User: My starting design is this 65-residue minibinder: SYKDELESILEQAEEVRKKMKSKDLDRMISLVEQLQEKELTPSQAARAISILRNLLFDFKIAANQ

Its target is an HTH arsR-type domain-containing protein: MNLPRPIPAELAELIAARLRVIGDPTRIRLLDVLRDGEQSVQQLTEALGTSQQNASKHLGVLHAAGIVSRRKEGTSAFYAVADKTVYELCEQVCGSLHAQFAELTALVEGAGPVTPARRAG

Computed backbone of the complex, before any changes:
């Protein structure tokens, strides 16, 4: 699906809101752990080394946005990824960063060594 | 000169490395050090500096989280 040109103002607001939900390092790390399948809040807090309160807050944001699903079993809450397109977005950003490193590497490999202090006359 | 720009980028990247651990930051620093040992054409130098400034900006933002 291509972005319309110009992007309507309402669509720009929707895109920005989605990006703000994903644009948090804690939420990206939670989503990364959830690649392994459904996890309890306790498992997620242990994986990230964060407080249960902090993890629950961020999971709530992801859940309200429809990115994760929530299932309660007894006194435990379990989360799973509901919208896998978030990983595609992360892959695009990661790929862009890796492309920049690949170009730097190619410049290193394609450049000649420093010319000695030649032509000193 | 681009040599001066590479040295400035390296100094700033080392400051960021004091604030965060990142394999990608270590890789960027290694590439800057390798570029310092190369003779770059003006085109190569401009492109390298452009990429490095963009990466340095990204790492500075990440380190302030």
């Amino acid at each position: 699906m291509n972005l319309p040109r110009p992007i309507p103002a309402e669509l720009a607001e929707l895109i920005a809101a989605r990006l703000r939900v994903i644009g948090d390092p804690t939420r990206i790390r939670l989503l990364d752990v959830l690649r392994d399948g459904e996890q309890s809040v306790q498992q997620l807090t242990e994986a990230l080394g964060t407080s249960q309160q902090n993890a629950s807050k961020h999971l709530g944001v992801l859940h309200a946005a429809g990115i994760v699903s929530r299932r309660k079993e007894g006194t435990s809450a379990f989360y799973a990824v509901a919208d896998k397109t978030v990983y595609e977005l992360c892959e695009q950003v990661c790929g862009s960063l890796h492309a920049q490193f690949a170009e730097l590497t190619a410049l290193v490999e394609g450049a000649g060594p420093v010319t000695p202090a030649r032509r000193a006359g | 000169s681009y040599k001066d720009e590479l040295e400035s980028i390296l100094e700033q990247a080392e400051e960021v490395r004091k604030k965060m651990k990142s394999k990608d930051l270590d890789r960027m620093i290694s590439l800057v050090e390798q570029l310092q040992e190369k003779e770059l054409t003006p085109s190569q130098a401009a492109r390298a500096i452009s990429i490095l400034r963009n990466l340095l900006f990204d790492f500075k933002i990440a380190a302030n989280q």

How does the binder sit?

Model: All structures and effects on binding here are computed, with nothing measured in an experiment. The binder's second and third helices lie against a target helix, covering F101, L104, L107 and V108, while the turn between them follows the target loop from A111 to T115. Throughout, residues numbered above 65 are the target's, and the rest are the binder's.

User: What do E39→D and N54→T do?

Model: E39, in the turn, hydrogen-bonds to T115 and, backbone to backbone, to G112; N54 bonds to Q100. The pair is predicted to be neutral, so the parent sequence stays. Only the G112 bond survives, suggesting that the other two contribute little.

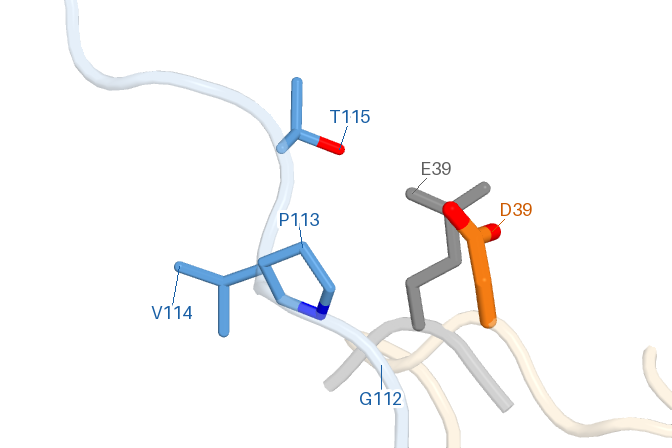
E39→D beside G112 to T115, with the old side chain gray, the new one orange and target residues blue. In every panel, a dashed line is a polar contact in that particular model; the discussion ignores those that don't recur across predictions.

User: And A48→F with Q65→L?

Model: A48, on helix 3, grazes L104 and L107, while Q65 has no lasting contact. This candidate is also predicted to be neutral and is set aside. F48 meets L104, L107 and V108, but L31 loses F101 and L35 loses L107, perhaps cancelling the gain.

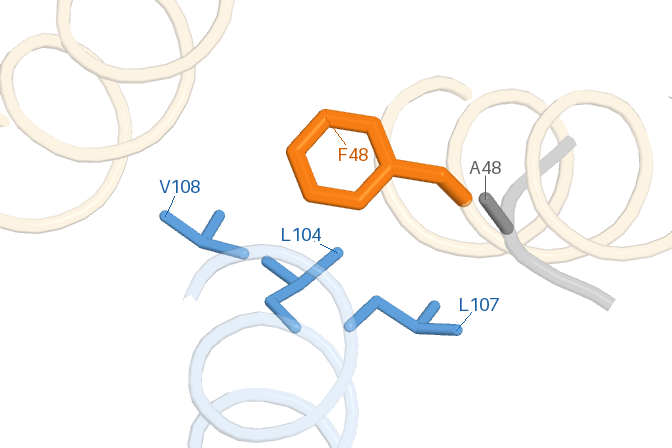
A48→F beside L104, L107 and V108.

User: What about K3→R and L35→F?

Model: K3, on helix 1, brushes V114; L35, on helix 2, rests on L107 and V108. These mutations are predicted to be beneficial, and both enter the parent sequence. F35 reaches L104 as well, and K38 gains a hydrogen bond to the A111 backbone. Since R3 still only brushes V114, the likelier cause is the ring spanning three hydrophobic side chains.

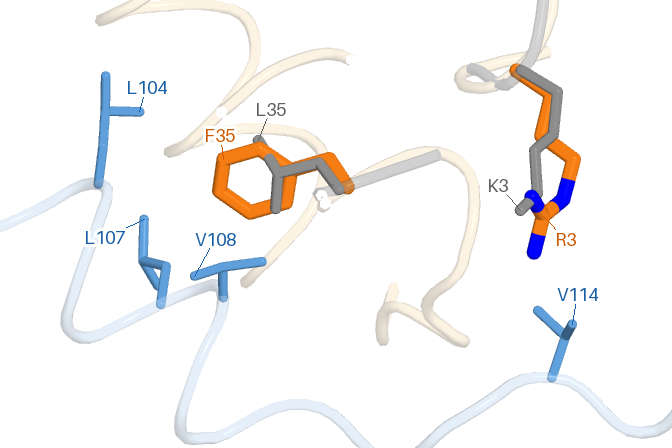
L35→F and K3→R with L104, L107, V108 and V114.

User: How do L31→Y and E39→T fare?

Model: L31 covers F101 and L104; E39 bonds to G112 and now leans on V114. The combination is predicted to be deleterious and is dropped. Y31 hydrogen-bonds to T105 and T39 to the P113 backbone, but M28 leaves F101, and K38 loses V108 and its A111 bond. The new polar contacts may not repay those losses.

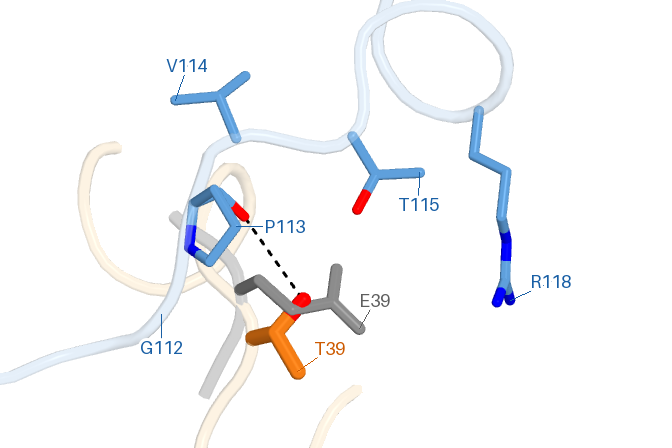
E39→T beside G112 to T115 and R118.

User: Suppose I make F35→L and A48→H.

Model: F35 spans L104, L107 and V108, with A48 at the edge of that patch. The predicted effect is strongly deleterious. L35 gives up L104, and although H48 touches E103, L104 and L107, R47 loses L107. A polar histidine probably substitutes poorly for the missing phenyl ring.

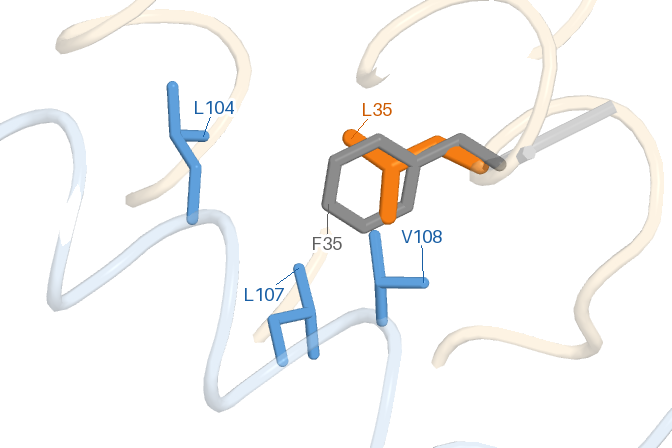
F35→L against L104, L107 and V108.

User: And F35→W with A48→V?

Model: Again F35 covers those three residues and A48 skims two. This candidate, too, is predicted to be strongly deleterious. W35 keeps L104 and V108 but leaves L107 to V48, and E39 loses V114. Shape may matter more than bulk here, though the valine could share the blame.

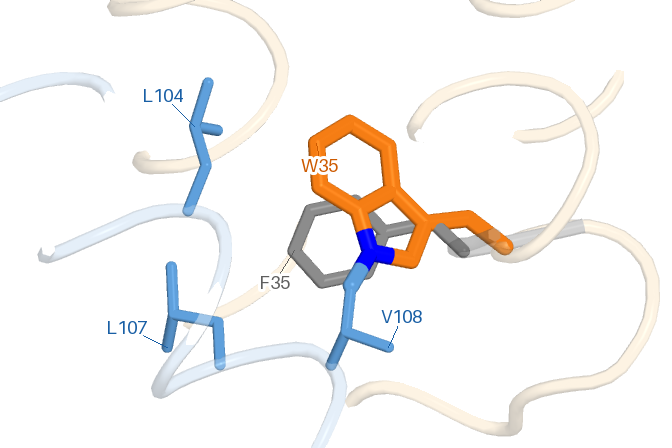
F35→W against L104, L107 and V108.

User: What happens with D24→F and A48→R?

Model: D24, on helix 2, lies against F101, and A48 lightly touches L104 and L107. Together the mutations are predicted to be deleterious, so neither is kept. F24 stays on F101, while R48 bonds to the L107 backbone. The contacts of E39 with G112, Q44 with L107 and R47 with E103 are reduced or lost, possibly because the long arginine displaces its neighbours.

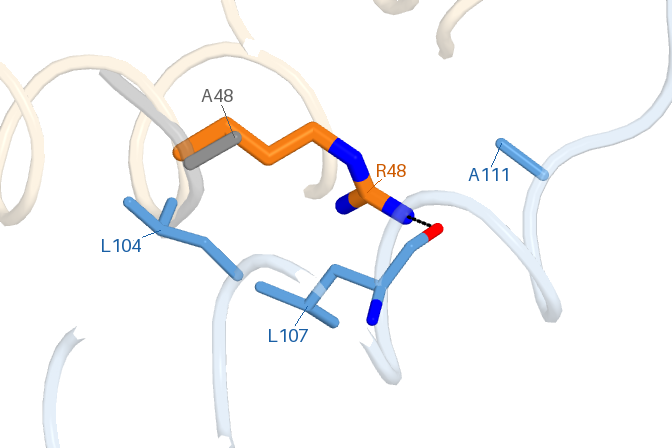
A48→R near L104, L107 and A111.

User: What of R3→S and L55→S?

Model: R3 grazes V114, and L55, on helix 3, sits on Q100 and F101. The prediction is deleterious. S3 has no stable contact and S55 hardly reaches F101. Stripping hydrophobic cover from that ring is a plausible cost, though the two mutations are not separated.

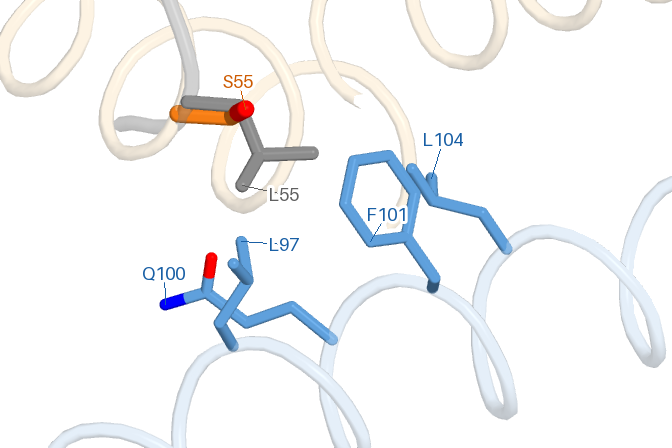
L55→S near L97, Q100, F101 and L104.

User: How about F35→N and E37→F?

Model: F35 occupies the hydrophobic patch, while E37 pairs its backbone with that of V114. This pair is predicted to be strongly deleterious. N35 loses steady contact, and F37 lands on L104 and V108 in place of its V114 bond. The binder seems to shift so that another ring covers the patch, which a small polar asparagine cannot do.

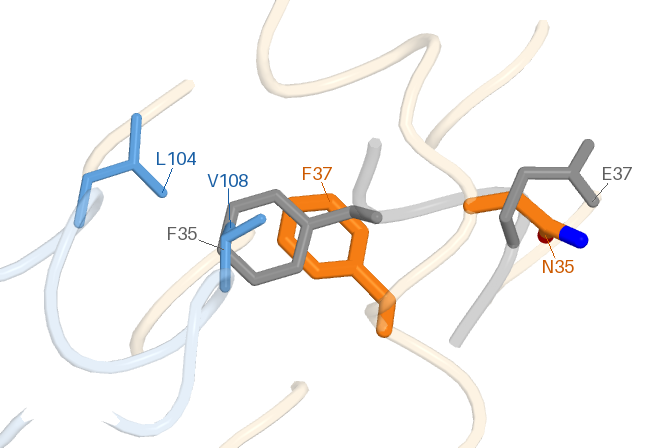
E37→F and F35→N with L104 and V108, the old binder superimposed on the new pose.

User: And M28→F with E37→M?

Model: M28 touches F101, and E37 makes that backbone bond to V114. The result is predicted to be neutral, leaving the parent sequence unchanged. F28 and M37 preserve both contacts, presumably because either hydrophobic residue suits F101 and a backbone bond does not require glutamate.

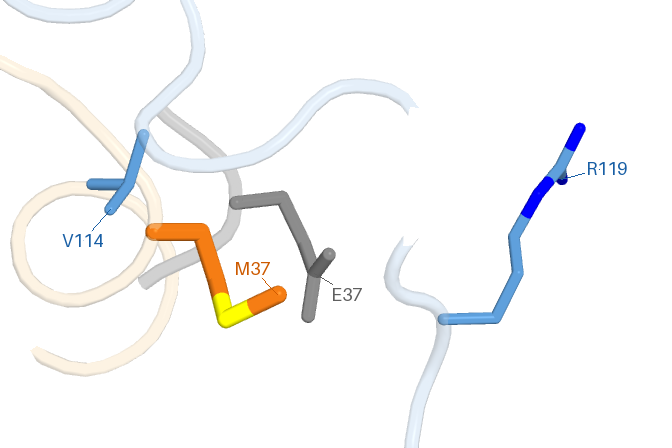
E37→M beside V114 and R119.

User: What do M28→R and F35→M give?

Model: M28 rests on F101, and F35 on L104, L107 and V108. The candidate is predicted to be strongly deleterious. The binder cannot be placed reliably, so there are no contacts to explain the result. Adding charge at one hydrophobic site while removing a ring from another may be too disruptive.

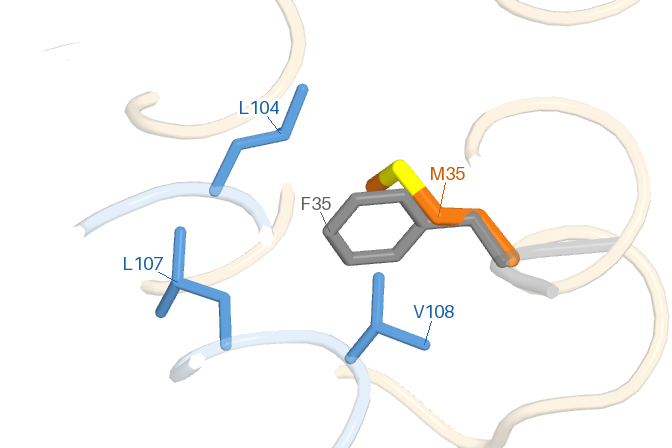
F35→M with L104, L107 and V108.

User: What does E39→A do alone?

Model: E39 bonds to the G112 backbone and lies against V114. Trimming it is predicted to be neutral, and the parent sequence keeps glutamate. A39 retains the backbone bond without touching V114, which suggests, as aspartate does, that this side chain matters little.

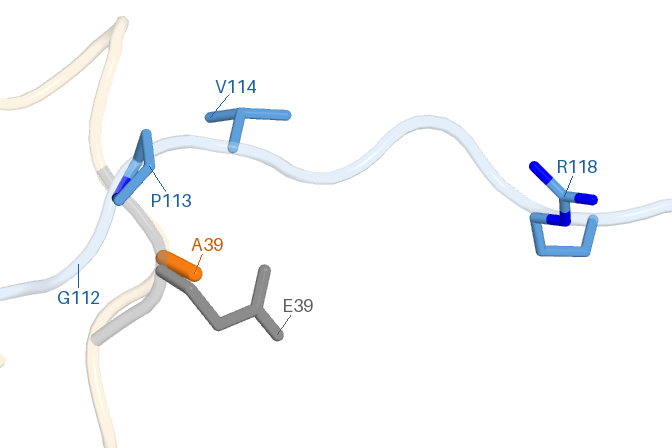
E39→A near G112, P113, V114 and R118.

User: And R47→Y with L52→F?

Model: On helix 3, R47 forms a salt bridge with E103 and lies along L107, while L52 touches L104. A strongly deleterious effect is predicted. Y47 hydrogen-bonds to E103 but loses the charge pairing and L107; F52 stays on L104, and I51 leaves E103. Either the missing salt bridge or crowding by F52 could be responsible.

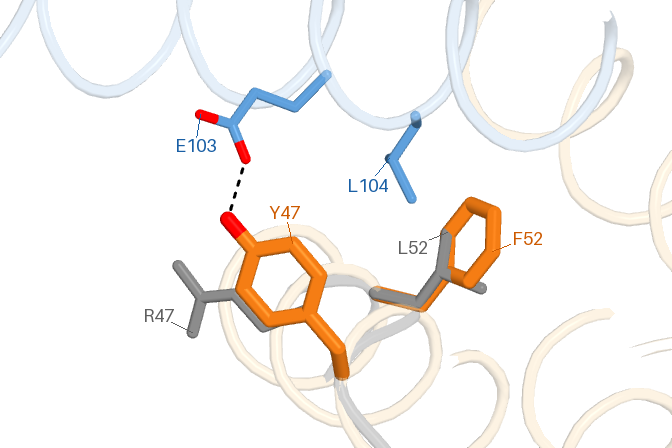
R47→Y and L52→F with E103 and L104, the old binder superimposed on the new pose.

User: How do L31→P and Q34→K compare?

Model: L31 contacts F101 and L104, and Q34 just reaches V108. These mutations are predicted to be deleterious. K34 settles onto V108, but P31 keeps only L104, and M28 also loses F101. Proline lacks a backbone hydrogen-bond donor and may distort helix 2.

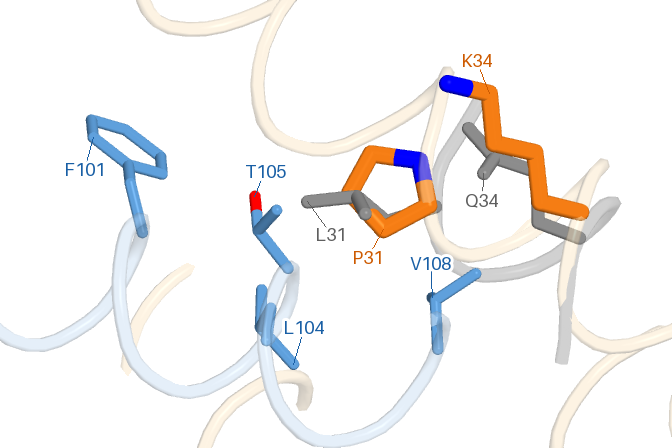
L31→P and Q34→K with F101, L104, T105 and V108.

User: What about R3→F and D24→F?

Model: R3 skims V114, and D24 lies against F101. The pair is predicted to be beneficial and joins the parent sequence. F3 rests on V114 and R119, F24 covers L97 and F101, and the Q36 backbone bonds to R119. The rings probably extend nonpolar contact at both ends of the interface, though neither can be credited alone. This also casts suspicion on A48→R in the earlier candidate containing F24.

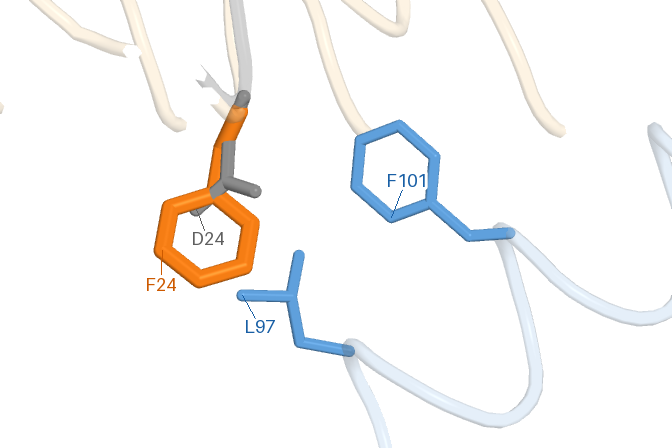
D24→F beside L97 and F101.

User: And D58→L?

Model: D58, on helix 3, makes no lasting contact with the target. The mutation is predicted to be beneficial and is carried forward. L58 only brushes L97, while F59 gains F101 and L55 loses Q100. So light a touch hardly explains the gain; leucine may favor the helix more than aspartate does, or remove an awkward charge near hydrophobic residues.

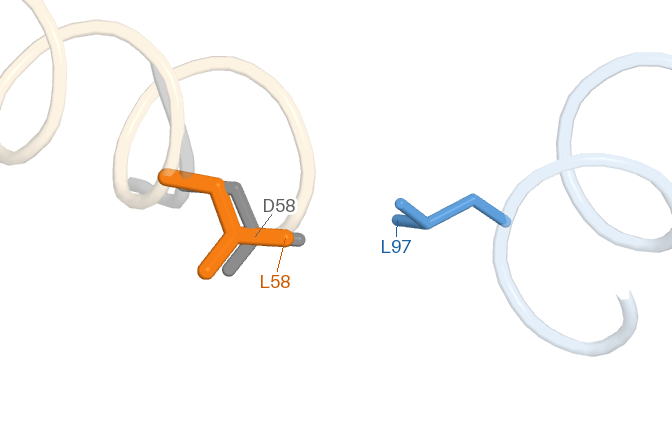
D58→L beside L97.

User: What do R47→Y and A48→L do together?

Model: R47 pairs with E103 and touches L107; A48 grazes L104 and L107. This candidate is predicted to be deleterious. Y47 still contacts E103 and L107, and L48 meets L107, but the salt bridge is gone. Both Y47 candidates share that loss, suggesting that the charge matters, although neither isolates it.

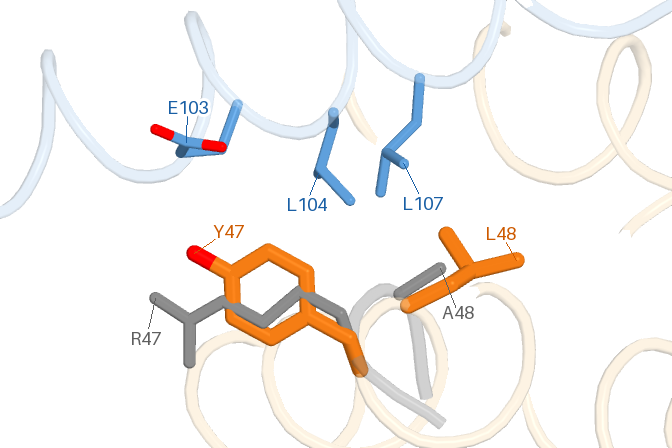
R47→Y and A48→L with E103, L104 and L107.

User: And F35→Q with K38→E?

Model: F35 spans its three-residue patch; K38 touches V108 and A111 and bonds to the A111 backbone. The mutations are predicted to be deleterious. Q35 keeps only V108, E38 moves to G112, and E37's salt bridge to R119 and E39's bond to G112 both disappear. Thinner hydrophobic cover and a disturbed turn probably each contribute.

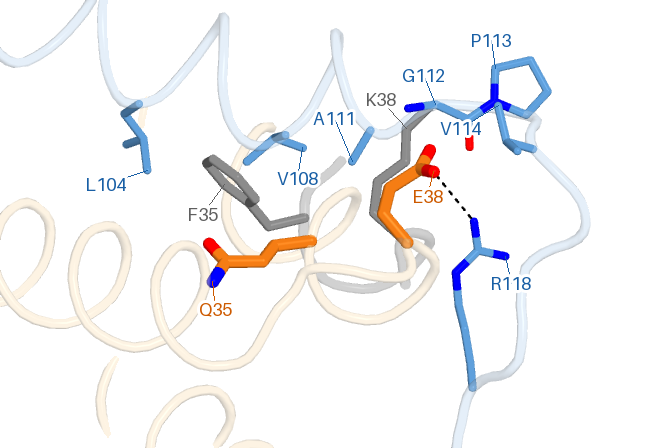
K38→E and F35→Q with L104, V108, A111 to V114, and R118.

User: Which design comes out best overall?

Model: The best carries K3→F, D24→F, L35→F and D58→L relative to the start: SYFDELESILEQAEEVRKKMKSKFLDRMISLVEQFQEKELTPSQAARAISILRNLLFLFKIAANQ

It is predicted to be far better than the starting design, and its interface is modelled with confidence.

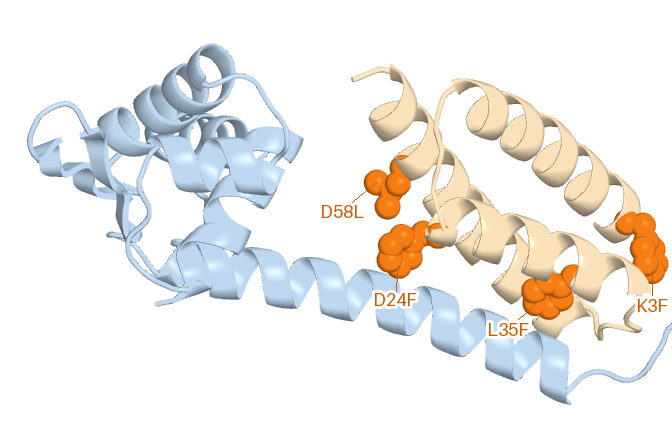
The whole final complex, with the target pale blue, the binder pale orange and side chains that differ from the start as orange spheres.

User: So what does this target want from a binder?

Model: The predictions favor hydrophobic cover along the target helix. Phenylalanine at binder position 35 spans L104, L107 and V108, and every candidate replacing it fares worse, though always alongside another mutation. F24, M28, L31, L55 and F59 surround F101, while I51 and L52 meet L104. At the edges, the predictions favor F3 against V114 and leucine over aspartate at 58.

They also favor keeping R47 opposite E103, K38 beside A111, and the backbone bonds from positions 37 and 39 to the target loop, where the side chains have some freedom. On the evidence of paired mutations, avoid polar residues at 28, 35 and 55, tryptophan at 35, and proline or tyrosine at 31. Position 48 is safest small, since no candidate enlarging it is predicted to improve binding.